The starting design is a 76-residue minibinder set against the crossover junction endodeoxyribonuclease RuvC from an unclassified member of Candidatus Omnitrophota.

Target sequence: MGVDPGLNATGYGLLEIGSGRLRLVAAGDIRPPRHEPLEERLGIIRDALSDLIVRHHPDTVVLEKLFTHHAHVTTAALMGHARGAACLAARDHGLPLAEYPPTQVKKSLTGRGHATKDQVARMVGQRLGVPGADWSADASDALALAIVHAHTASQNRRLPVGVVR

Starting design: DPLAEAAAEFRERAANPDEPFVHLVVRDARSGTRFTFIKYPEGQVVLRYKKGYIRFSYYSDDPEDVIAYAEEVAAD

Modelled complex:
């Protein structure tokens, strides 16, 4: 299960490997009310991710590697809260975590280390055979993480990829 | 039952080769949930809905899978 953490919106994406190809299972986002306290918003994210894990039985939770830029320390700290909720949801279900740098994700999808949100969404749709899907940017980013993990894990062939069974 | 009627309509229209694209919206009276059933020309089907603070898209190649999923969600 790919997860793109955020307090305002957390994206998720679930893939399955069957017959040597990727199959899209589910995607969406979690949008806690902005007026709720931080601990309530984190609880909503954790509980929603836990429900998705119970419903779909993924093998792995896949995250983007957290990077801090000194000009964006506040944004990185706020994303860290939501990311912590995702880590706890994974731990609660005994799931391993896999992490990928954003440049690796974009390079894997587009051949470039940079891409717009629209470019990422289009490449995800092409890779999964759902052209013209109107996923949120958060859901598209979460699916991108799942795709990169599925490719990396299949090359290693030691463990199941972060997909539903 | 609006959901059962929409499911029956989607099943029929999704099987129709003269309809490569299907887009059908229903509000389930039991849960109040608004479901969107979609068939793409490539044959993939999607169920979309919002419940609480979560937006969902569920994908399959078989219309019966998304219909069954919608009934499970409506029963929750």
């Amino acid at each position: 299960m790919g997860v793109d953490p955020g307090l305002n919106a957390t994206g998720y994406g679930l893939l399955e490997i069957g017959s040597g190809r990727l199959r899209l299972v589910a995607a969406g986002d979690i949008r806690p009310p902005r007026h709720e306290p931080l601990e309530e918003r984190l609880g909503i994210i954790r509980d929603a991710l836990s429900d998705l894990i119970v419903r779909h039985h993924p093998d792995t939770v896949v995250l983007e590697k957290l990077f801090t830029h000194h000009a964006h320390v506040t944004t990185a700290a706020l994303m860290g809260h939501a990311r912590g909720a995702a880590c706890l949801a994974a731990r609660d279900h005994g799931l391993p975590l896999a992490e990928y740098p954003p440049t690796q994700v974009k390079k894997s999808l587009t051949g470039r280390g940079h891409a717009t949100k629209d470019q990422v969404a289009r490449m995800v749709g092409q890779r999964l055979g759902v052209p013209g899907a109107d996923w949120s940017a958060d859901a598209s980013d979460a699916l991108a993480l799942a795709i990169v993990h599925a490719h990396t894990a299949s090359q290693n062939r030691r463990l199941p990829v972060g997909v539903v069974r | 039952d609006p959901l059962a009627e929409a499911a029956a309509e989607f099943r029929e229209r999704a099987a129709n080769p003269d309809e490569p694209f299907v887009h059908l919206v229903v509000r389930d009276a039991r849960s109040g949930t608004r479901f969107t059933f979609i068939k793409y020309p490539e044959g993939q089907v999607v169920l979309r809905y919002k419940k609480g603070y979560i937006r969902f898209s569920y994908y399959s190649d078989d219309p019966e899978d998304v219909i069954a999923y919608a009934e499970e969600v409506a029963a929750d």

Every structure and outcome described here is a computed prediction, with no laboratory measurement behind it. The binder lays its fourth strand along a target strand, its Tyr53, Arg55, Ser57 and Tyr59 forming backbone hydrogen bonds with target Arg31, Asp29, Ala27 and Val25, respectively. Between them, binder Ile54, Phe56 and Tyr58 reach a target helix at Ala48, Leu52 and His56. Binder Tyr69 and Asp76 meet that helix at the target's own Arg55.

Introducing Tyr58Arg into the fourth strand leaves predicted affinity about the same, and the starting sequence remains the working design. Tyrosine rests against target His56, whereas arginine contacts both Val25 and His56 and hydrogen-bonds to the latter. These additions, and new packing by binder Tyr40 and Ile54, bring no clear advantage.

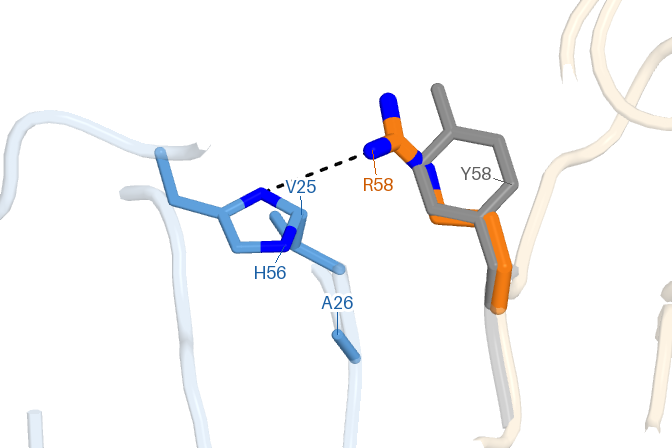
Tyr58Arg beside target Val25 and His56, with the old side chain in gray, the new one in orange and target residues in blue. In every panel, a dashed line is a polar contact in that particular model; the text goes by what most predictions agree on, which may be fewer bonds.

When Tyr59Leu is present, the binder's hold is expected to loosen greatly. The tyrosine lies against target Leu24, Val25, Ala26 and Trp135, while the leucine variant cannot be placed reliably on the target. A broad aromatic ring probably covers this hydrophobic patch in a way that a smaller, branched side chain cannot. Tyr59 stays.

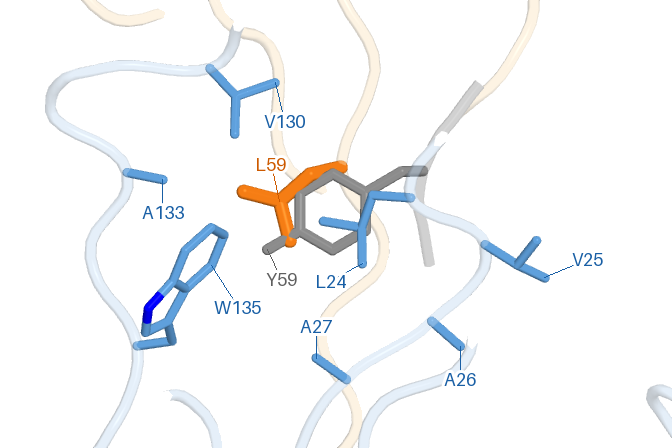
Tyr59Leu with target Leu24, Val25, Ala26 and Trp135.

The Asp76Ser variant is judged inconsequential for predicted binding and is not kept. The binder's terminal aspartate forms a salt bridge with target Arg55; serine finds no lasting partner, although binder Tyr40 gains contact with target Pro131. A charge pair at a chain end may be too mobile to contribute much.

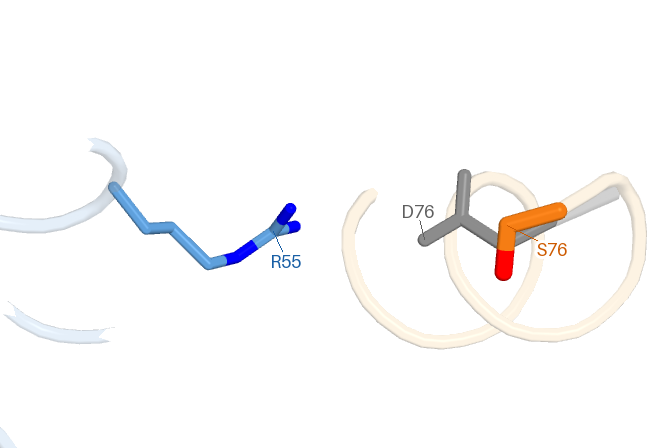
Asp76Ser with target Arg55.

In the modelled complex, Ser57Asn is an affinity-enhancing substitution, and it enters the working design. Both residues pair with target Ala27 through the main chain, but asparagine adds a side-chain hydrogen bond to the Ala27 backbone. Binder Ile54 also gains contact with target Tyr12. Either gain may help seat the strand in this particular background.

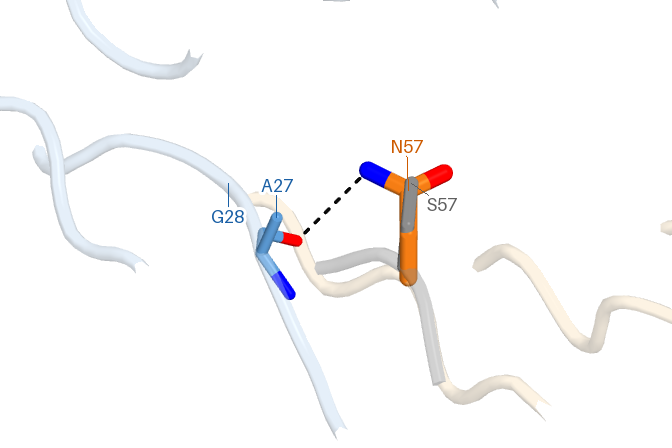
Ser57Asn with target Ala27 and Gly28.

With Ile54Leu, computed binding comes out weaker than for the working design, which keeps its isoleucine. That residue touches target Tyr12, Ile30 and Ala48; leucine retains Tyr12 but trades the other two for Leu52. Binder Phe56, itself a partner of Leu52, picks up target Tyr12, Ala26 and His56, suggesting that the two binder side chains compete for room.

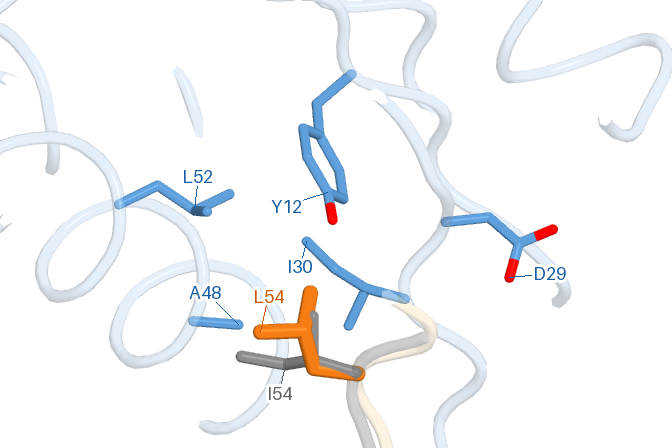
Ile54Leu among target Tyr12, Ile30, Ala48 and Leu52.

Introducing Tyr58Arg alongside Asn57 lowers predicted affinity, so it is set aside. Here the tyrosine only grazes target Val25, while arginine lies against Val25 and His56 without the hydrogen bond it made earlier. The contacts do not explain the decline.

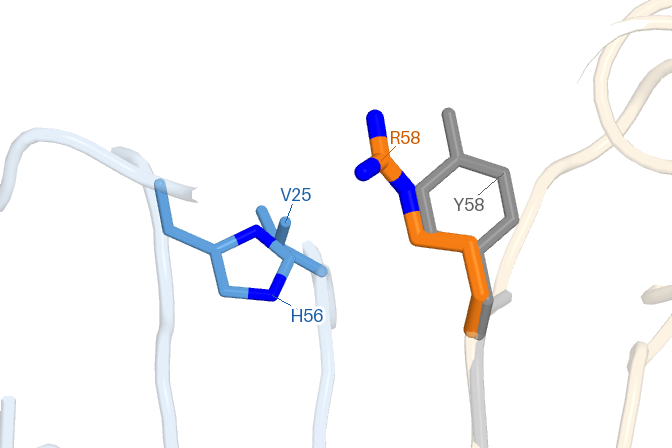
Tyr58Arg with target Val25 and His56.

Once Asn57Asp is in place, the modelled hold on the target loosens sharply, and asparagine is retained. Main-chain pairing with target Ala27 survives, but the side-chain hydrogen bond disappears. Binder Arg55 also loses its salt bridge to target Asp29 and its packing against Arg31, though binder Glu72 gains a salt bridge to target Arg55. The likely problem is a negative charge, with no hydrogen to donate, beside the target's backbone carbonyls.

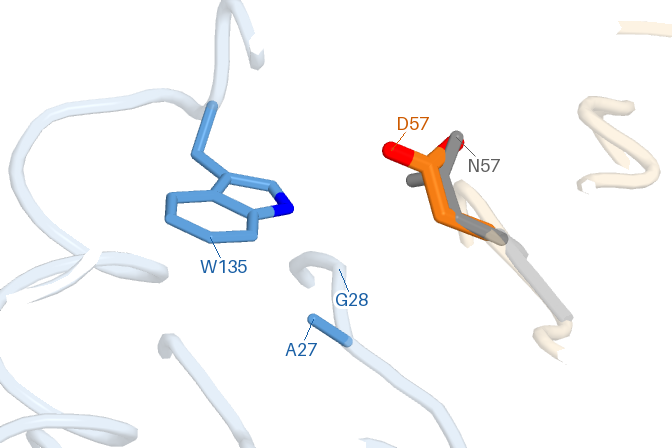
Asn57Asp with target Ala27, Gly28 and Trp135.

The computed verdict on Phe56Val is beneficial, and it joins Asn57 in the working design. Phenylalanine leans on target Leu52, whereas valine merely brushes Tyr12 and Ala27. Nearby, binder Tyr58 settles against target Val25, and binder Tyr69 moves its hydrogen bond from target Arg55 to His56, also packing there. Valine suits a strand, and its smaller size plausibly lets its neighbours fit more closely.

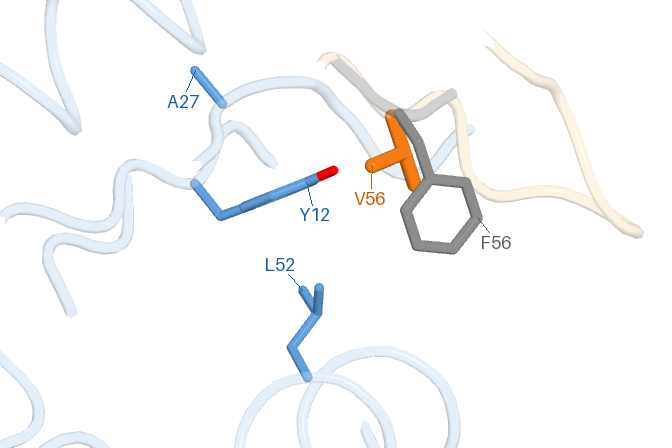
Phe56Val with target Tyr12, Ala27 and Leu52.

For the predicted complex, Arg48Met in the third strand is affinity-neutral and is not adopted. Arginine makes only glancing contact with target Asp134 at this stage, and methionine has no persistent contact, so little seems to be at stake. Binder Asn57 also loses its side-chain bond to target Ala27 without evident cost.

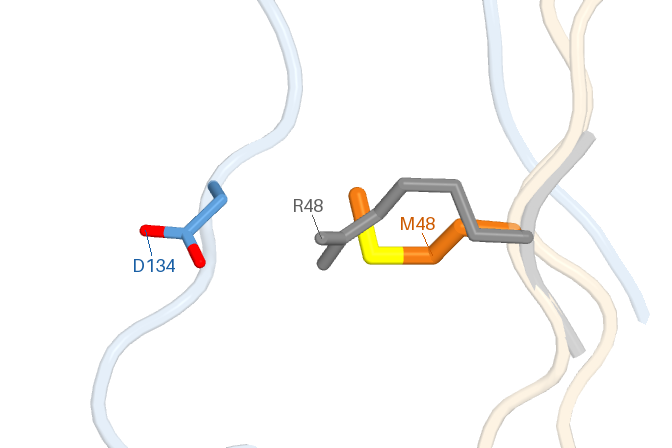
Arg48Met with target Asp134.

With Tyr53Glu, in the loop before the fourth strand, predicted binding is weaker, and tyrosine stays. Both residues make the backbone bond to target Arg31 and touch Pro33 and Ile44, so the contacts alone do not separate them. Those two nonpolar side chains presumably suit an aromatic ring better than a carboxylate, which is costly to withdraw from water.

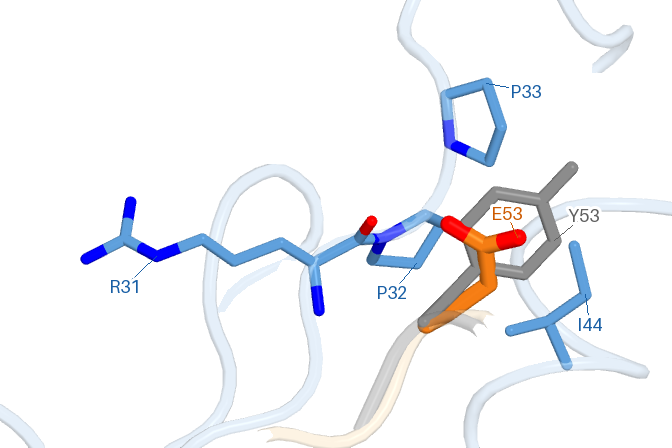
Tyr53Glu with target Arg31, Pro32, Pro33 and Ile44.

Introducing Tyr69Phe into the binder's second helix reduces its computed affinity, and the variant is dropped. Phenylalanine preserves the packing against target Arg55 and His56 but lacks the hydroxyl that hydrogen-bonds to His56. Since the residues differ only by that group, the bond is the likeliest source of tyrosine's advantage.

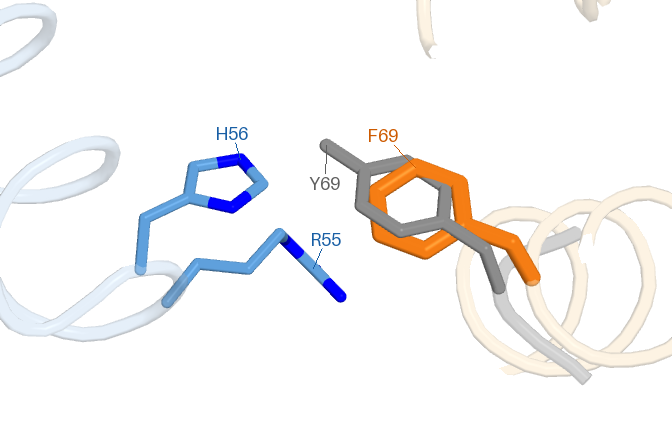
Tyr69Phe with target Arg55 and His56.

When the binder carries Val66Ile, its grip is expected to hold steady, and the working design is unchanged. Neither residue at this second-helix position makes sustained contact with the target, which probably explains why an extra methylene matters so little.

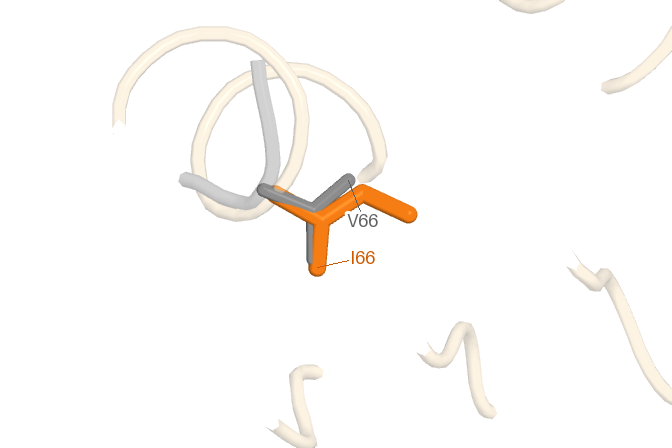
Val66Ile, with no target residue near enough to be drawn.

Assessed again, now beside Val56, Ile54Leu is predicted to be beneficial and is carried forward. Isoleucine contacts target Tyr12 and Ala48; leucine keeps both and adds Leu52. Binder Lys51 gains a salt bridge to target Asp51, and binder Tyr53 extends its packing to target Arg31 and Pro32. Only Phe56Val distinguishes this background from the one in which leucine was unfavorable, so removing the ring may have freed the space leucine needs near Leu52.

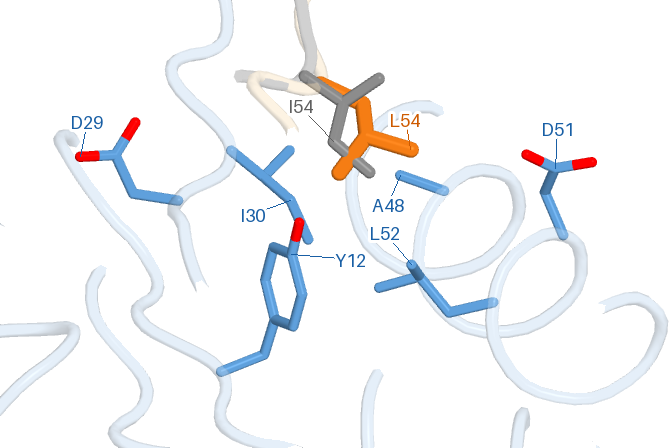
Ile54Leu among target Tyr12, Ala48, Asp51 and Leu52.

In this updated complex, Tyr58Arg is modelled as affinity-neutral and is not taken up. Tyrosine touches target Val25 and His56, and arginine only Val25. Across three backgrounds, arginine thus makes differing contacts without improving on tyrosine.

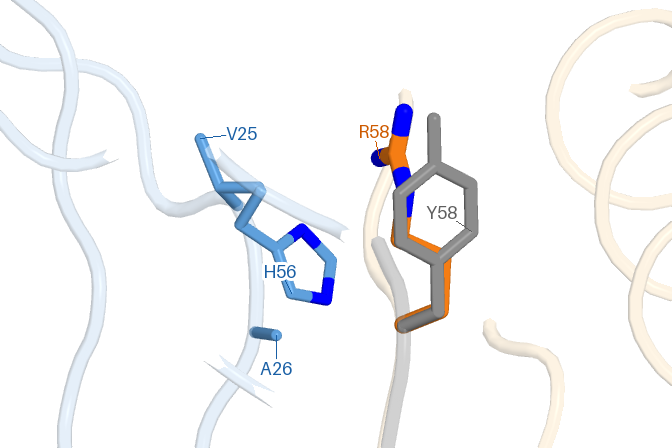
Tyr58Arg with target Val25, Ala26 and His56.

With Glu72Ser, expected binding is about equal to that of the working design, which keeps glutamate. The salt bridge from the binder's second helix to target Arg55 becomes a hydrogen bond, suggesting that a neutral polar partner is sufficient here.

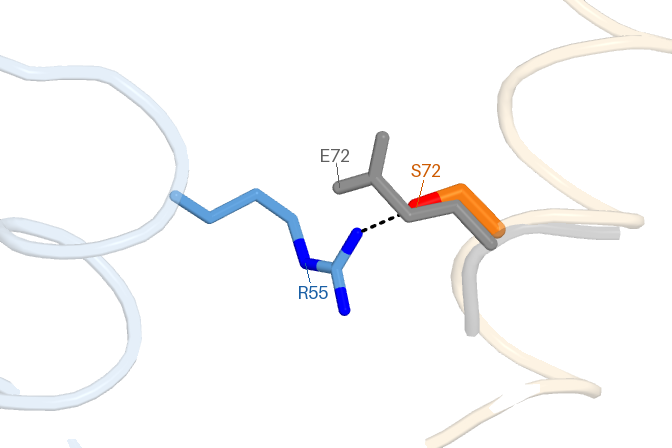
Glu72Ser with target Arg55.

Introducing Asn57Ser, a return to the starting residue, roughly maintains predicted affinity, and Asn57 stays. Serine keeps the main-chain pairing with target Ala27 and gives up the side-chain bond. Asparagine's earlier advantage therefore seems to depend on context, perhaps fading once binder positions 54 and 56 are repacked.

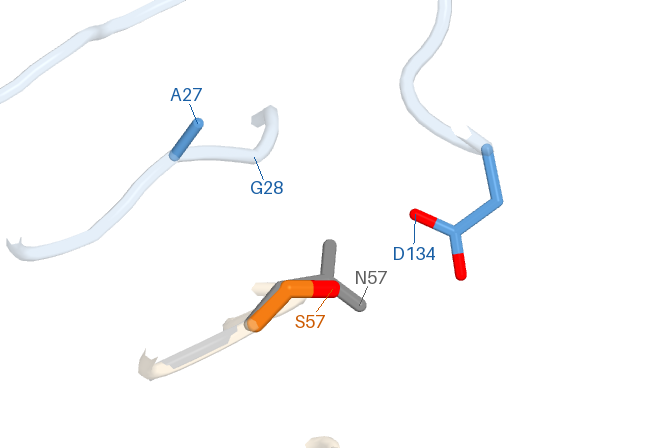
Asn57Ser with target Ala27, Gly28 and Asp134.

Where Gln44Leu is present, the binder's hold is predicted to loosen severely, and the substitution is rejected. Glutamine, in the third strand, rests against target Val130; leucine keeps no stable contact, and the binder shifts on the target. Glutamine may help set the binding orientation, although one lost contact hardly explains so large an effect.

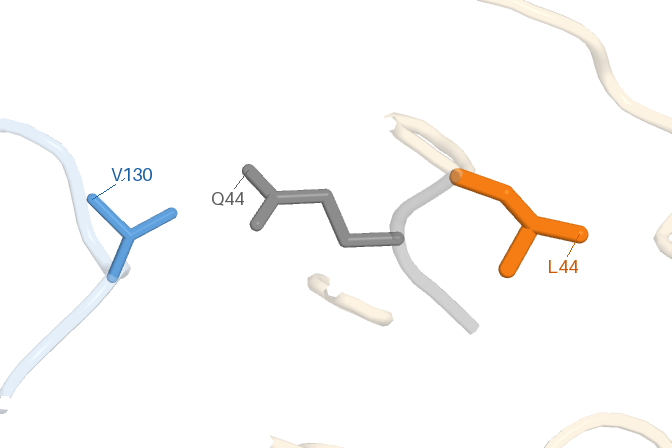
Gln44Leu with target Val130.

The best design overall combines Ile54Leu, Phe56Val and Ser57Asn. It is predicted to bind far better than the starting design, and its interface is modelled with confidence.

Final design: DPLAEAAAEFRERAANPDEPFVHLVVRDARSGTRFTFIKYPEGQVVLRYKKGYLRVNYYSDDPEDVIAYAEEVAAD

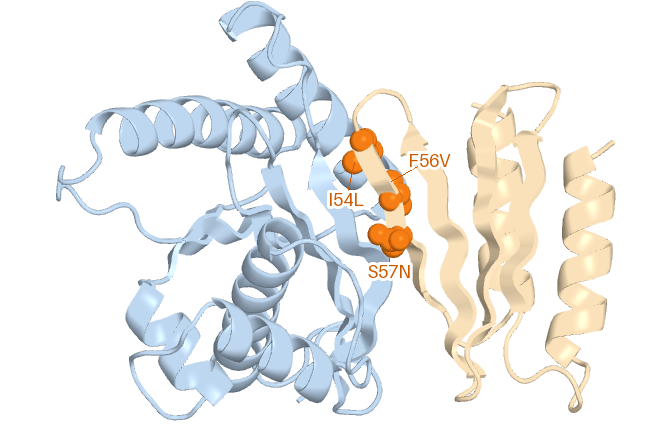
The final complex, with the target in pale blue, the binder in pale orange and the substituted Leu54, Val56 and Asn57 side chains as orange spheres.

Taken together, the predictions favor a binder that pairs a strand with the target's Val25 to Arg31 stretch and has an aromatic residue at each end: Tyr59 on the patch around target Leu24 and Trp135, and Tyr53 against target Pro33 and Ile44. Between them, they favor a small valine at binder position 56 together with a leucine at 54 that reaches target Tyr12, Ala48 and Leu52, and a neutral polar residue, asparagine or serine, at 57. Beyond the strand, they favor keeping the hydroxyl of binder Tyr69 for target His56, and binder Gln44 beside target Val130.

Binder positions 48, 66, 72 and 76 each tolerate the one substitution tried, while arginine at 58 offers no gain. The choices the predictions disfavor most are leucine at 44 or 59 and aspartate at 57, followed by glutamate at 53, phenylalanine at 69, and leucine at 54 while the bulky Phe56 remains beside it.